Researcher: The target is a bacterial four-helix bundle protein, possibly just one domain of it. Where is the site?

Modeller: Mostly on its helices, where hydrophobic and charged side chains mix, with some loop residues alongside. All structures and binding changes here are a computer model's predictions, not measurements.

Researcher: The target sequence is MGAEIRSHRDLRVWQLGMDLAEKIYAVTAAFPRDELYGLTSQLRRAATSIPANIAEGNARHSTREYARHISIALGSLCEVETFLELSQRLKYGDAHAIAQSLTQLAGEGRMLRGLHKSLLTKLRPTTGPNHQPPATSHQPPATSHQPPATSH

The starting design, a 64-residue minibinder, is GEEEEEEEEALEVTIRKLEAFLELLEEKAEAAENDPDSPEYIQAGLNAAIYFVQDYLQYLRQRQ

In silico complex, binder last:
Amino acid sequence: MGAEIRSHRDLRVWQLGMDLAEKIYAVTAAFPRDELYGLTSQLRRAATSIPANIAEGNARHSTREYARHISIALGSLCEVETFLELSQRLKYGDAHAIAQSLTQLAGEGRMLRGLHKSLLTKLRPTTGPNHQPPATSHQPPATSHQPPATSH
Amino acid sequence: GEEEEEEEEALEVTIRKLEAFLELLEEKAEAAENDPDSPEYIQAGLNAAIYFVQDYLQYLRQRQ
Repeated sequence: MGAEIRSHRDLRVWQLGMDLAEKIYAVTAAFPRDELYGLTSQLRRAATSIPANIAEGNARHSTREYARHISIALGSLCEVETFLELSQRLKYGDAHAIAQSLTQLAGEGRMLRGLHKSLLTKLRPTTGPNHQPPATSHQPPATSHQPPATSH
Repeated sequence: GEEEEEEEEALEVTIRKLEAFLELLEEKAEAAENDPDSPEYIQAGLNAAIYFVQDYLQYLRQRQ
């Protein structure tokens, strides 16, 4: 009897994040070619960042680092939402597929916010005013500390 | 001709729609900044999107 390796692949939040990223690739395939290095690229980067940061955070031994990565994933989720709304205003892609993606995004967001809140609860201060808040609260968006784009 | 005028009007309408969208994003980002219960990731995500839309508007305006 061998022990099964615990990994991010067992996490429902990661599995749904991967499903969302796959859907974003399908939706953006119908976008104008002029957007390949514009809106299409940005949507795909933000969408893949969500499961990538879930996986990275899950691999950390520190609750603080896990929460930091989930926070980055949530920021990317906000980007995906914004870019999908922009796509609707520009009339890019299939409107029904975009609406489905927004519904899936909302579900992923609820799971990520719940996970983030749970992690922050574990980080509650146990001592007086001398401890510091989490260091990542003033970091710029993920662009300055993004993990490499390779997720294989 | 008529086609060129229609295309310029469509571009102008698109730019106005994006300007209105940018205003909305800026309002949401300000609201998030002023809300002590708003998580920092909300503002970070909105700010990243704002920077992208600003760059895209710059591109479109250059084509007028």

Each step mutates the template, meaning the best binder so far. What does valine in place of Thr14, in the binder's first helix, do?

Modeller: The starting design has no reliable pose, so Thr14 has no known partners. The mutation comes out far ahead in the prediction and becomes the template. Valine only grazes the target's Tyr92, which explains little; trading a hydroxyl for a methyl may stabilize the helix.

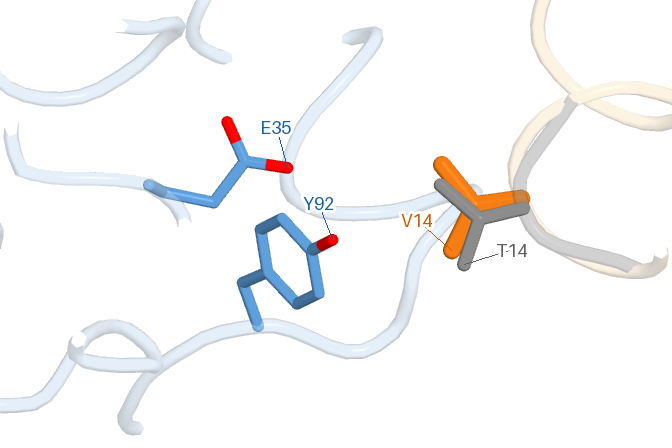
Valine in place of Thr14 near target Glu35 and Tyr92, with the old binder overlaid on the new pose, the old side chain gray, the new orange and target residues blue. In every panel, a dashed line is a polar contact in that particular model; the text follows the consensus of the predictions, so the two can differ.

Researcher: What about phenylalanine in place of Leu18, isoleucine in place of Phe52 and histidine in place of Asp55?

Modeller: Leu18 rests on the target's Leu86. In the second helix, Phe52 covers target Gly38, Leu39, Gln42 and Phe83, while Asp55 has no consistent partner. The set is computed to be strongly unfavorable, leaving no reliable pose. Losing that broad ring is a plausible cause, but no mutation is isolated.

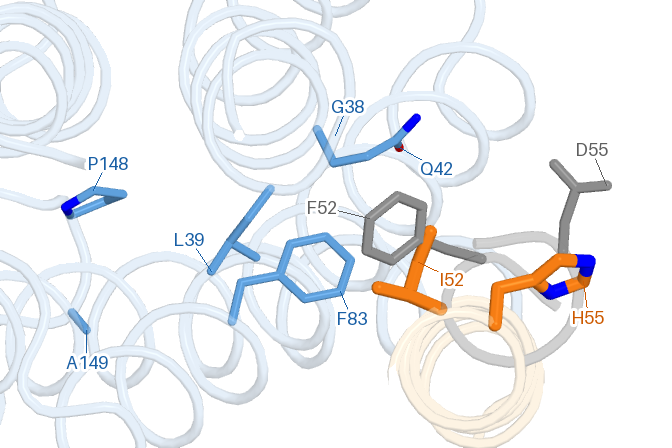
Isoleucine in place of Phe52 and histidine in place of Asp55, near target Gly38, Leu39, Gln42 and Phe83.

Researcher: And serine in place of Ala48, glutamate in place of Ala49 and isoleucine in place of Tyr51?

Modeller: In the second helix, Ala48 lies against the target's Glu79 and Ala49 against its Thr82 and Phe83; Tyr51 makes no lasting contact. This variant falls far behind in the prediction, with no settled placement. Glutamate might crowd the interface or repel Glu79, though the others could contribute.

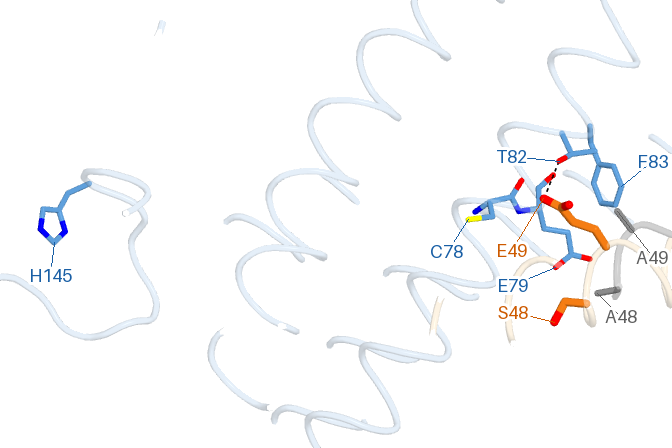
Serine in place of Ala48 and glutamate in place of Ala49, near target Glu79, Thr82 and Phe83.

Researcher: How does leucine in place of Tyr41 fare?

Modeller: Tyr41, early in the second helix, leans on the target's Leu74 and His116. Leucine is computed to be very unfavorable, and the pose becomes uncertain. A shorter, nonaromatic side chain may not span both partners.

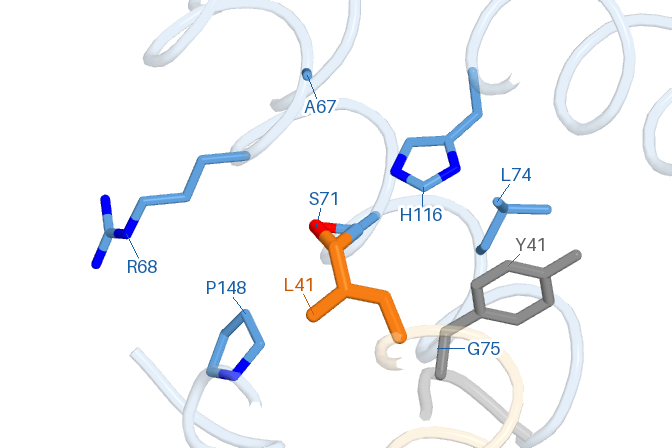
Leucine in place of Tyr41, near target Ser71, Leu74 and His116.

Researcher: Back in the first helix, what about tyrosine in place of Lys17?

Modeller: Lys17 hydrogen-bonds to the backbone of the target's Arg89 and lies along its Leu90. Tyrosine comes out far behind in the prediction, without a dependable pose. A stiff ring probably cannot reproduce lysine's flexible reach.

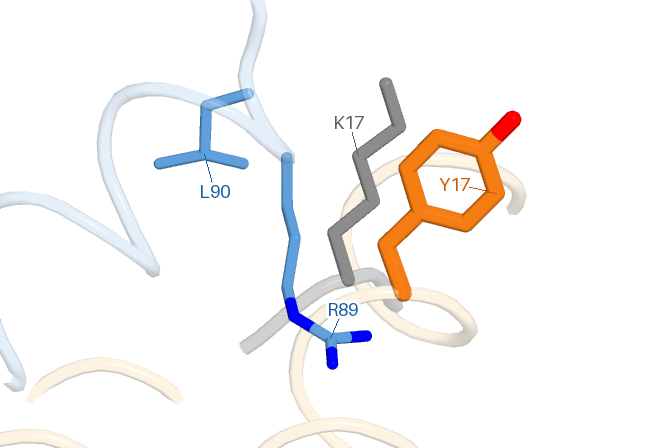
Tyrosine in place of Lys17, beside target Arg89 and Leu90.

Researcher: And arginine in place of Lys17?

Modeller: Starting from the same Arg89 and Leu90 contacts, this too is computed to be strongly unfavorable, and the pose is lost. Positive charge alone seems insufficient; the size and geometry of lysine's tip may matter.

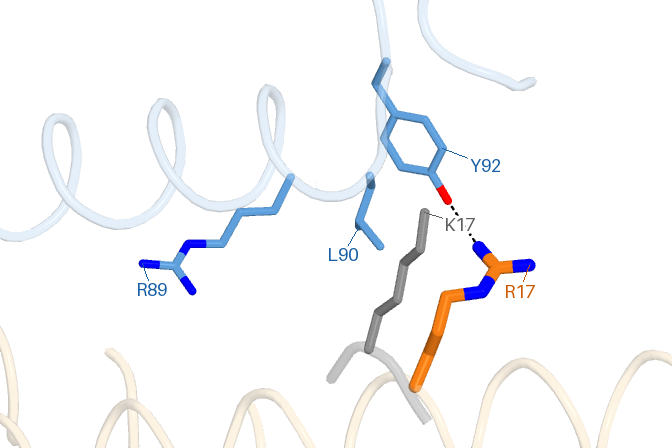
Arginine in place of Lys17, near target Arg89, Leu90 and Tyr92.

Researcher: What happens with glutamine in place of Leu18?

Modeller: Leucine makes a hydrophobic contact with the target's Leu86. The prediction puts glutamine far behind, with no clear docking arrangement. Its long polar side chain may sit poorly against that leucine.

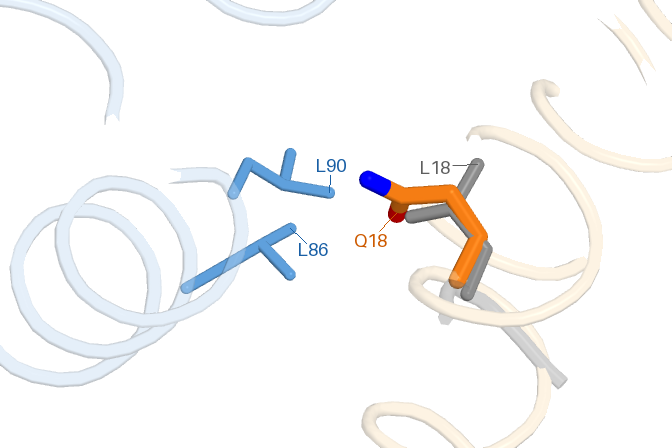
Glutamine in place of Leu18, overlaid on the template's pose near target Leu86 and Leu90.

Researcher: And glutamine in place of Ala49?

Modeller: Alanine's methyl meets the target's Thr82 and Phe83. Glutamine is computed to be very unfavorable and gives no reliable pose. Since it is uncharged, lack of room could explain both this and the earlier glutamate variant.

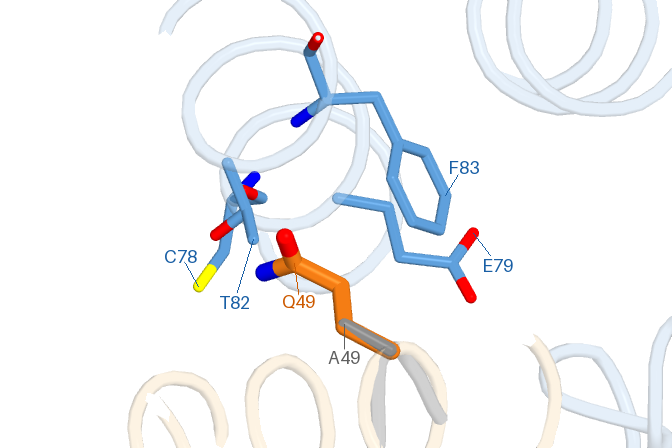
Glutamine in place of Ala49, overlaid on the template's pose near target Thr82 and Phe83.

Researcher: Suppose we combine tyrosine in place of Val14, leucine in place of Lys17 and phenylalanine in place of Tyr41?

Modeller: Val14 brushes the target's Tyr92, Lys17 engages its Arg89 and Leu90, and Tyr41 its Leu74 and His116. The combination lands far behind in the prediction, its placement unresolved. Leucine cannot make lysine's hydrogen bond, but the added bulk at 14 or missing hydroxyl at 41 might also matter.

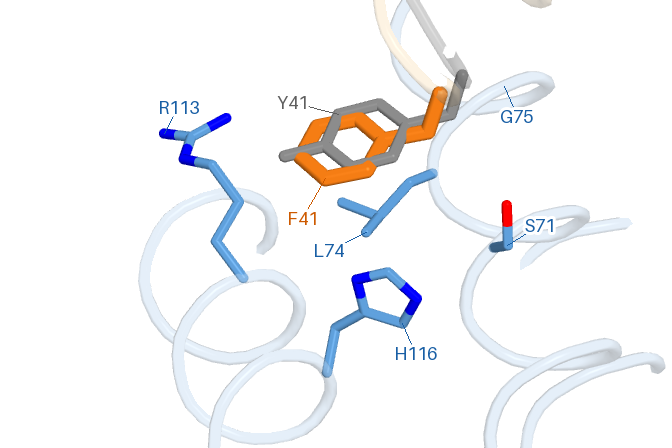
Phenylalanine in place of Tyr41, near target Leu74, Arg113 and His116.

Researcher: What about isoleucine in place of Tyr56?

Modeller: From the second helix, Tyr56 hydrogen-bonds to the target's Glu35 and rests against it and Gly38. Isoleucine is computed to be strongly unfavorable, with no firm pose. It offers neither ring nor hydroxyl, so both contacts probably suffer.

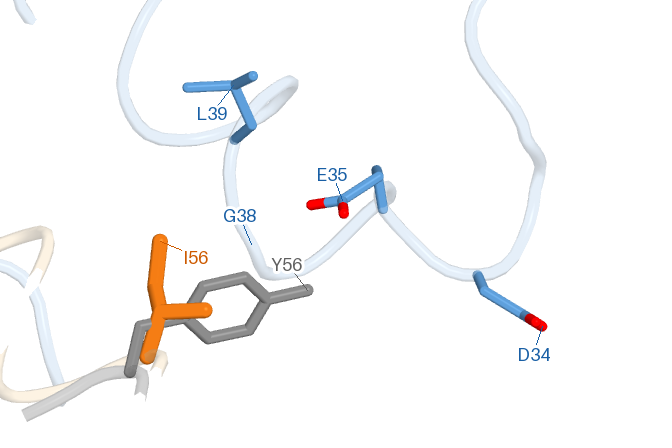
Isoleucine in place of Tyr56, overlaid on the template's pose near target Glu35 and Gly38.

Researcher: And aspartate in place of Leu25?

Modeller: Leu25, in the first helix, sits on the target's Thr82. Aspartate drops far behind in the prediction and cannot be placed reliably. A short, charged side chain likely spoils the hydrophobic packing.

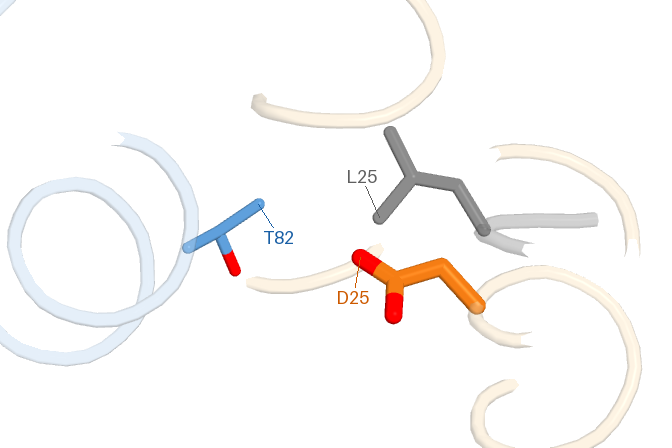
Aspartate in place of Leu25, beside target Thr82.

Researcher: How about valine in place of Ala44?

Modeller: This second-helix alanine has no consistent target partner. The mutation is computed to be very unfavorable. Valine has no partner either, so contacts don't explain it; its branching may strain the helix.

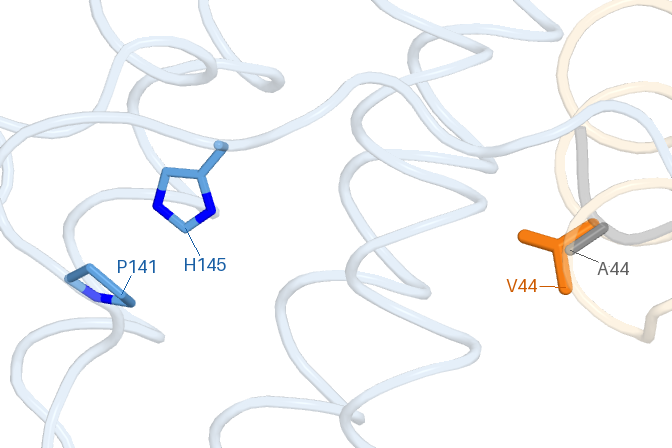
Valine in place of Ala44, with target Pro141 and His145.

Researcher: And isoleucine in place of Val14?

Modeller: Valine just reaches the target's Tyr92. Isoleucine comes out about level in the prediction, so the template keeps valine. The same light touch remains, suggesting that the extra carbon adds little.

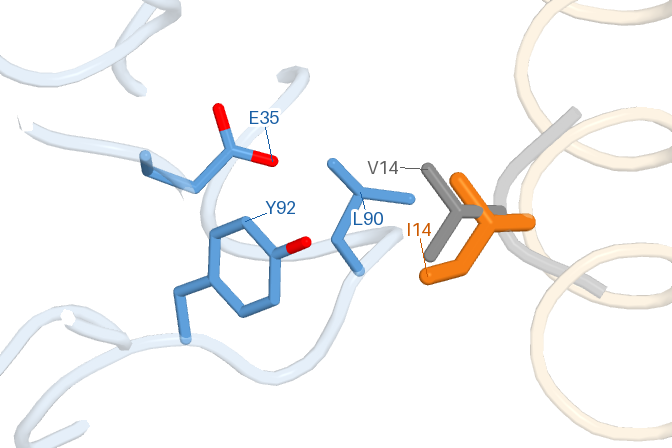
Isoleucine in place of Val14, near target Glu35, Leu90 and Tyr92.

Researcher: What does threonine in place of Ile42 do?

Modeller: Ile42, in the second helix, skims the target's Cys78. Threonine comes out ahead in the prediction and joins Val14 in the template. It skims Cys78 too, so the contacts leave the gain unexplained.

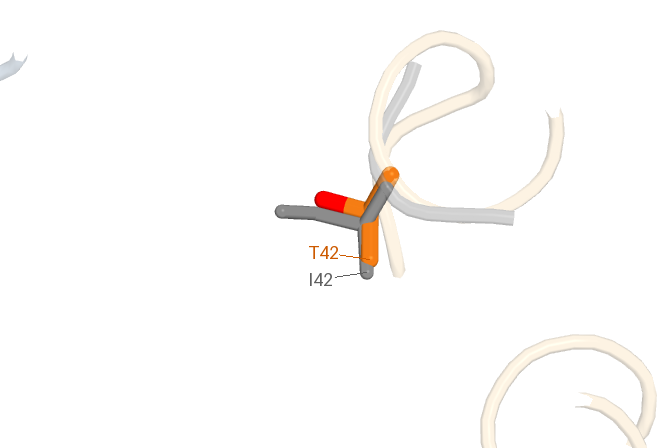
Threonine in place of Ile42, with no target residue close enough to draw.

Researcher: What about isoleucine in place of Tyr41, isoleucine in place of Thr42 and tyrosine in place of Arg63?

Modeller: Tyr41 now rests on the target's Ser71, Leu74 and His116, Thr42 grazes its Cys78, and Arg63, at the second helix's end, has no lasting partner. Together the mutations are computed to be strongly unfavorable, and the pose turns unreliable. That fits a need for the ring at 41, but the step also reverses the gain at 42 and changes 63.

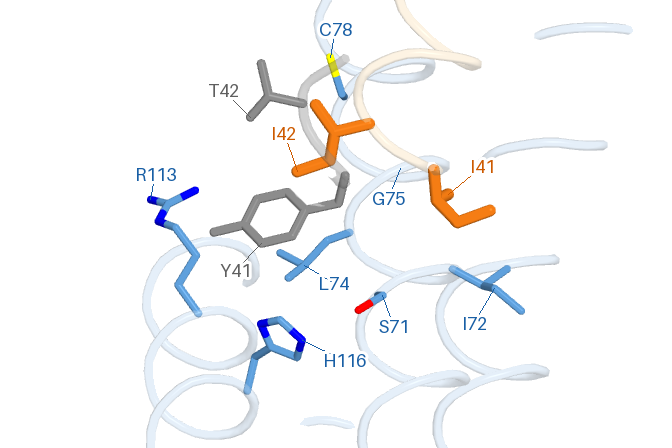
Isoleucine in place of both Tyr41 and Thr42, near target Ser71, Leu74, Cys78 and His116.

Researcher: And methionine in place of Phe21?

Modeller: Phe21 extends from the first helix over the target's Thr82, Leu86 and Arg89. Methionine finishes far behind in the prediction. It keeps Leu86 and Arg89 but loses Thr82, suggesting that this patch suits a broad ring.

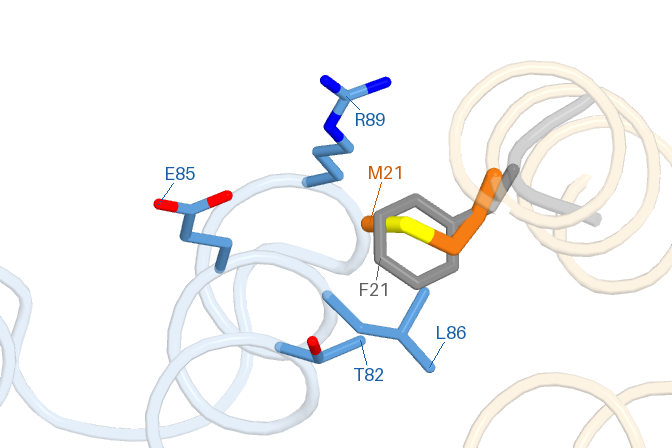
Methionine in place of Phe21, near target Thr82, Glu85, Leu86 and Arg89.

Researcher: How does glycine in place of Glu40 do?

Modeller: Glu40, near the second helix's start, makes no regular target contact. Glycine is computed to be very unfavorable. It makes none either, so the cause may be internal: glycine tends to loosen helices.

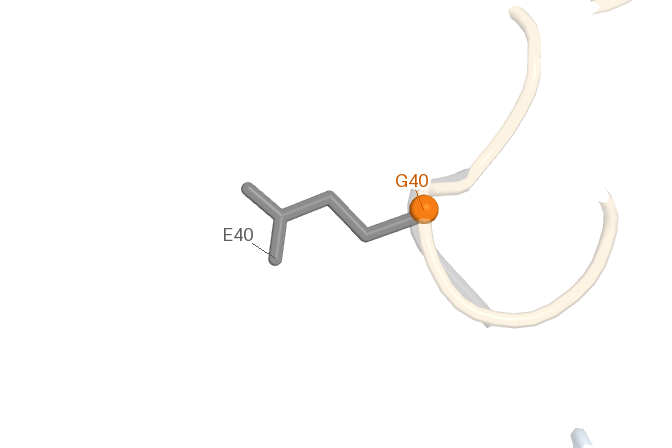
Glycine in place of Glu40, with no target residue close enough to draw.

Researcher: And threonine in place of Val14, valine in place of Ser38 and leucine in place of Tyr56?

Modeller: Val14 brushes the target's Leu90 and Tyr92, the binder's loop residue Ser38 has no stable partner, and Tyr56 meets target Glu35 and Gly38, hydrogen-bonding to the former. The prediction leaves this set far behind, with no dependable pose. Restoring Thr14 and removing the tyrosine could each contribute, judging by earlier steps.

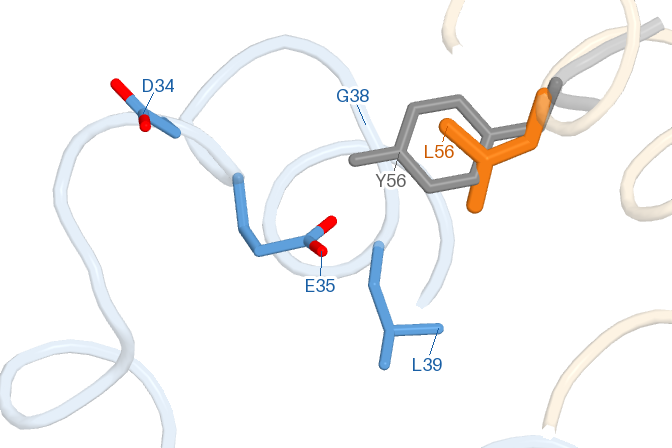
Leucine in place of Tyr56, overlaid on the template's pose near target Glu35 and Gly38.

Researcher: What about threonine in place of Leu18, lysine in place of Gln43 and serine in place of Tyr59?

Modeller: Leu18 rests on the target's Leu86, while Gln43 and Tyr59, in the second helix, lack regular partners. The set is computed to be favorable and becomes the template. Thr18 lightly touches Leu86 and Leu90, Lys43 and Ser59 remain unpartnered, and the binder's Arg63 gains a salt bridge to target Asp34. A small shift in seating could be responsible, but no single mutation can take the credit.

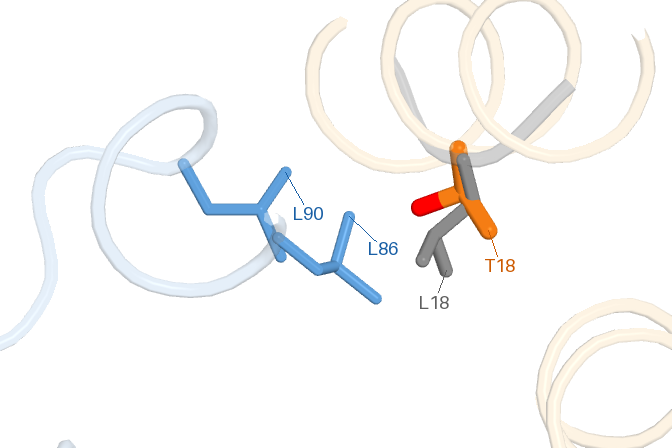
Threonine in place of Leu18 near target Leu86 and Leu90, with the old binder overlaid on the new pose.

Researcher: Which design is best overall?

Modeller: That one, carrying Val14, Thr18, Thr42, Lys43 and Ser59. It comes out far ahead of the start in the prediction, with a confidently modelled interface.

Its sequence is GEEEEEEEEALEVVIRKTEAFLELLEEKAEAAENDPDSPEYTKAGLNAAIYFVQDYLQSLRQRQ

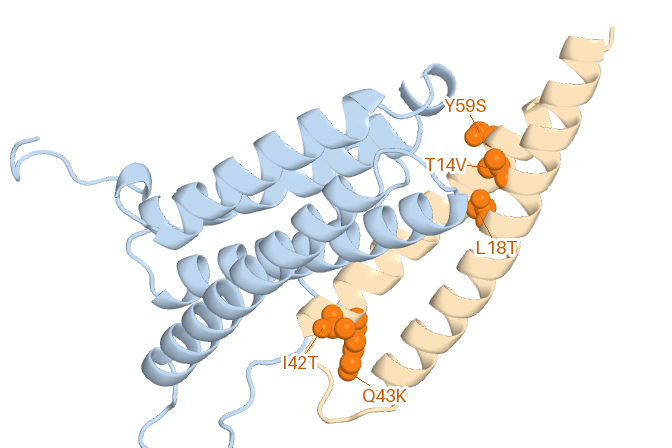
The final complex, with the target pale blue, the binder pale orange and side chains that differ from the start as orange spheres.

Researcher: So what does this target want from a binder?

Modeller: On the first helix, the predictions favor valine or isoleucine at 14 near the target's Leu90, lysine at 17 for its Arg89 backbone, a ring at 21 over its Thr82, Glu85, Leu86 and Arg89, and hydrophobic Leu25 on its Thr82. Position 18 accepts leucine or, alongside other mutations, threonine.

On the second helix, they favor Tyr41 against the target's Leu74 and His116, threonine over isoleucine at 42, small Ala49 against its Thr82 and Phe83, and Tyr56 hydrogen-bonded to its Glu35. The binder's Leu46, Ala48, Phe52 and Arg63 meet target Cys78, Glu79, Phe83 and Asp34 respectively, though none is varied alone.

The predictions argue against replacing the contacting rings with nonaromatic side chains, swapping Lys17 even for arginine, and putting glutamine at 18 or 49 or aspartate at 25. They also disfavor glycine at 40 and valine at 44, although neither position consistently touches the target.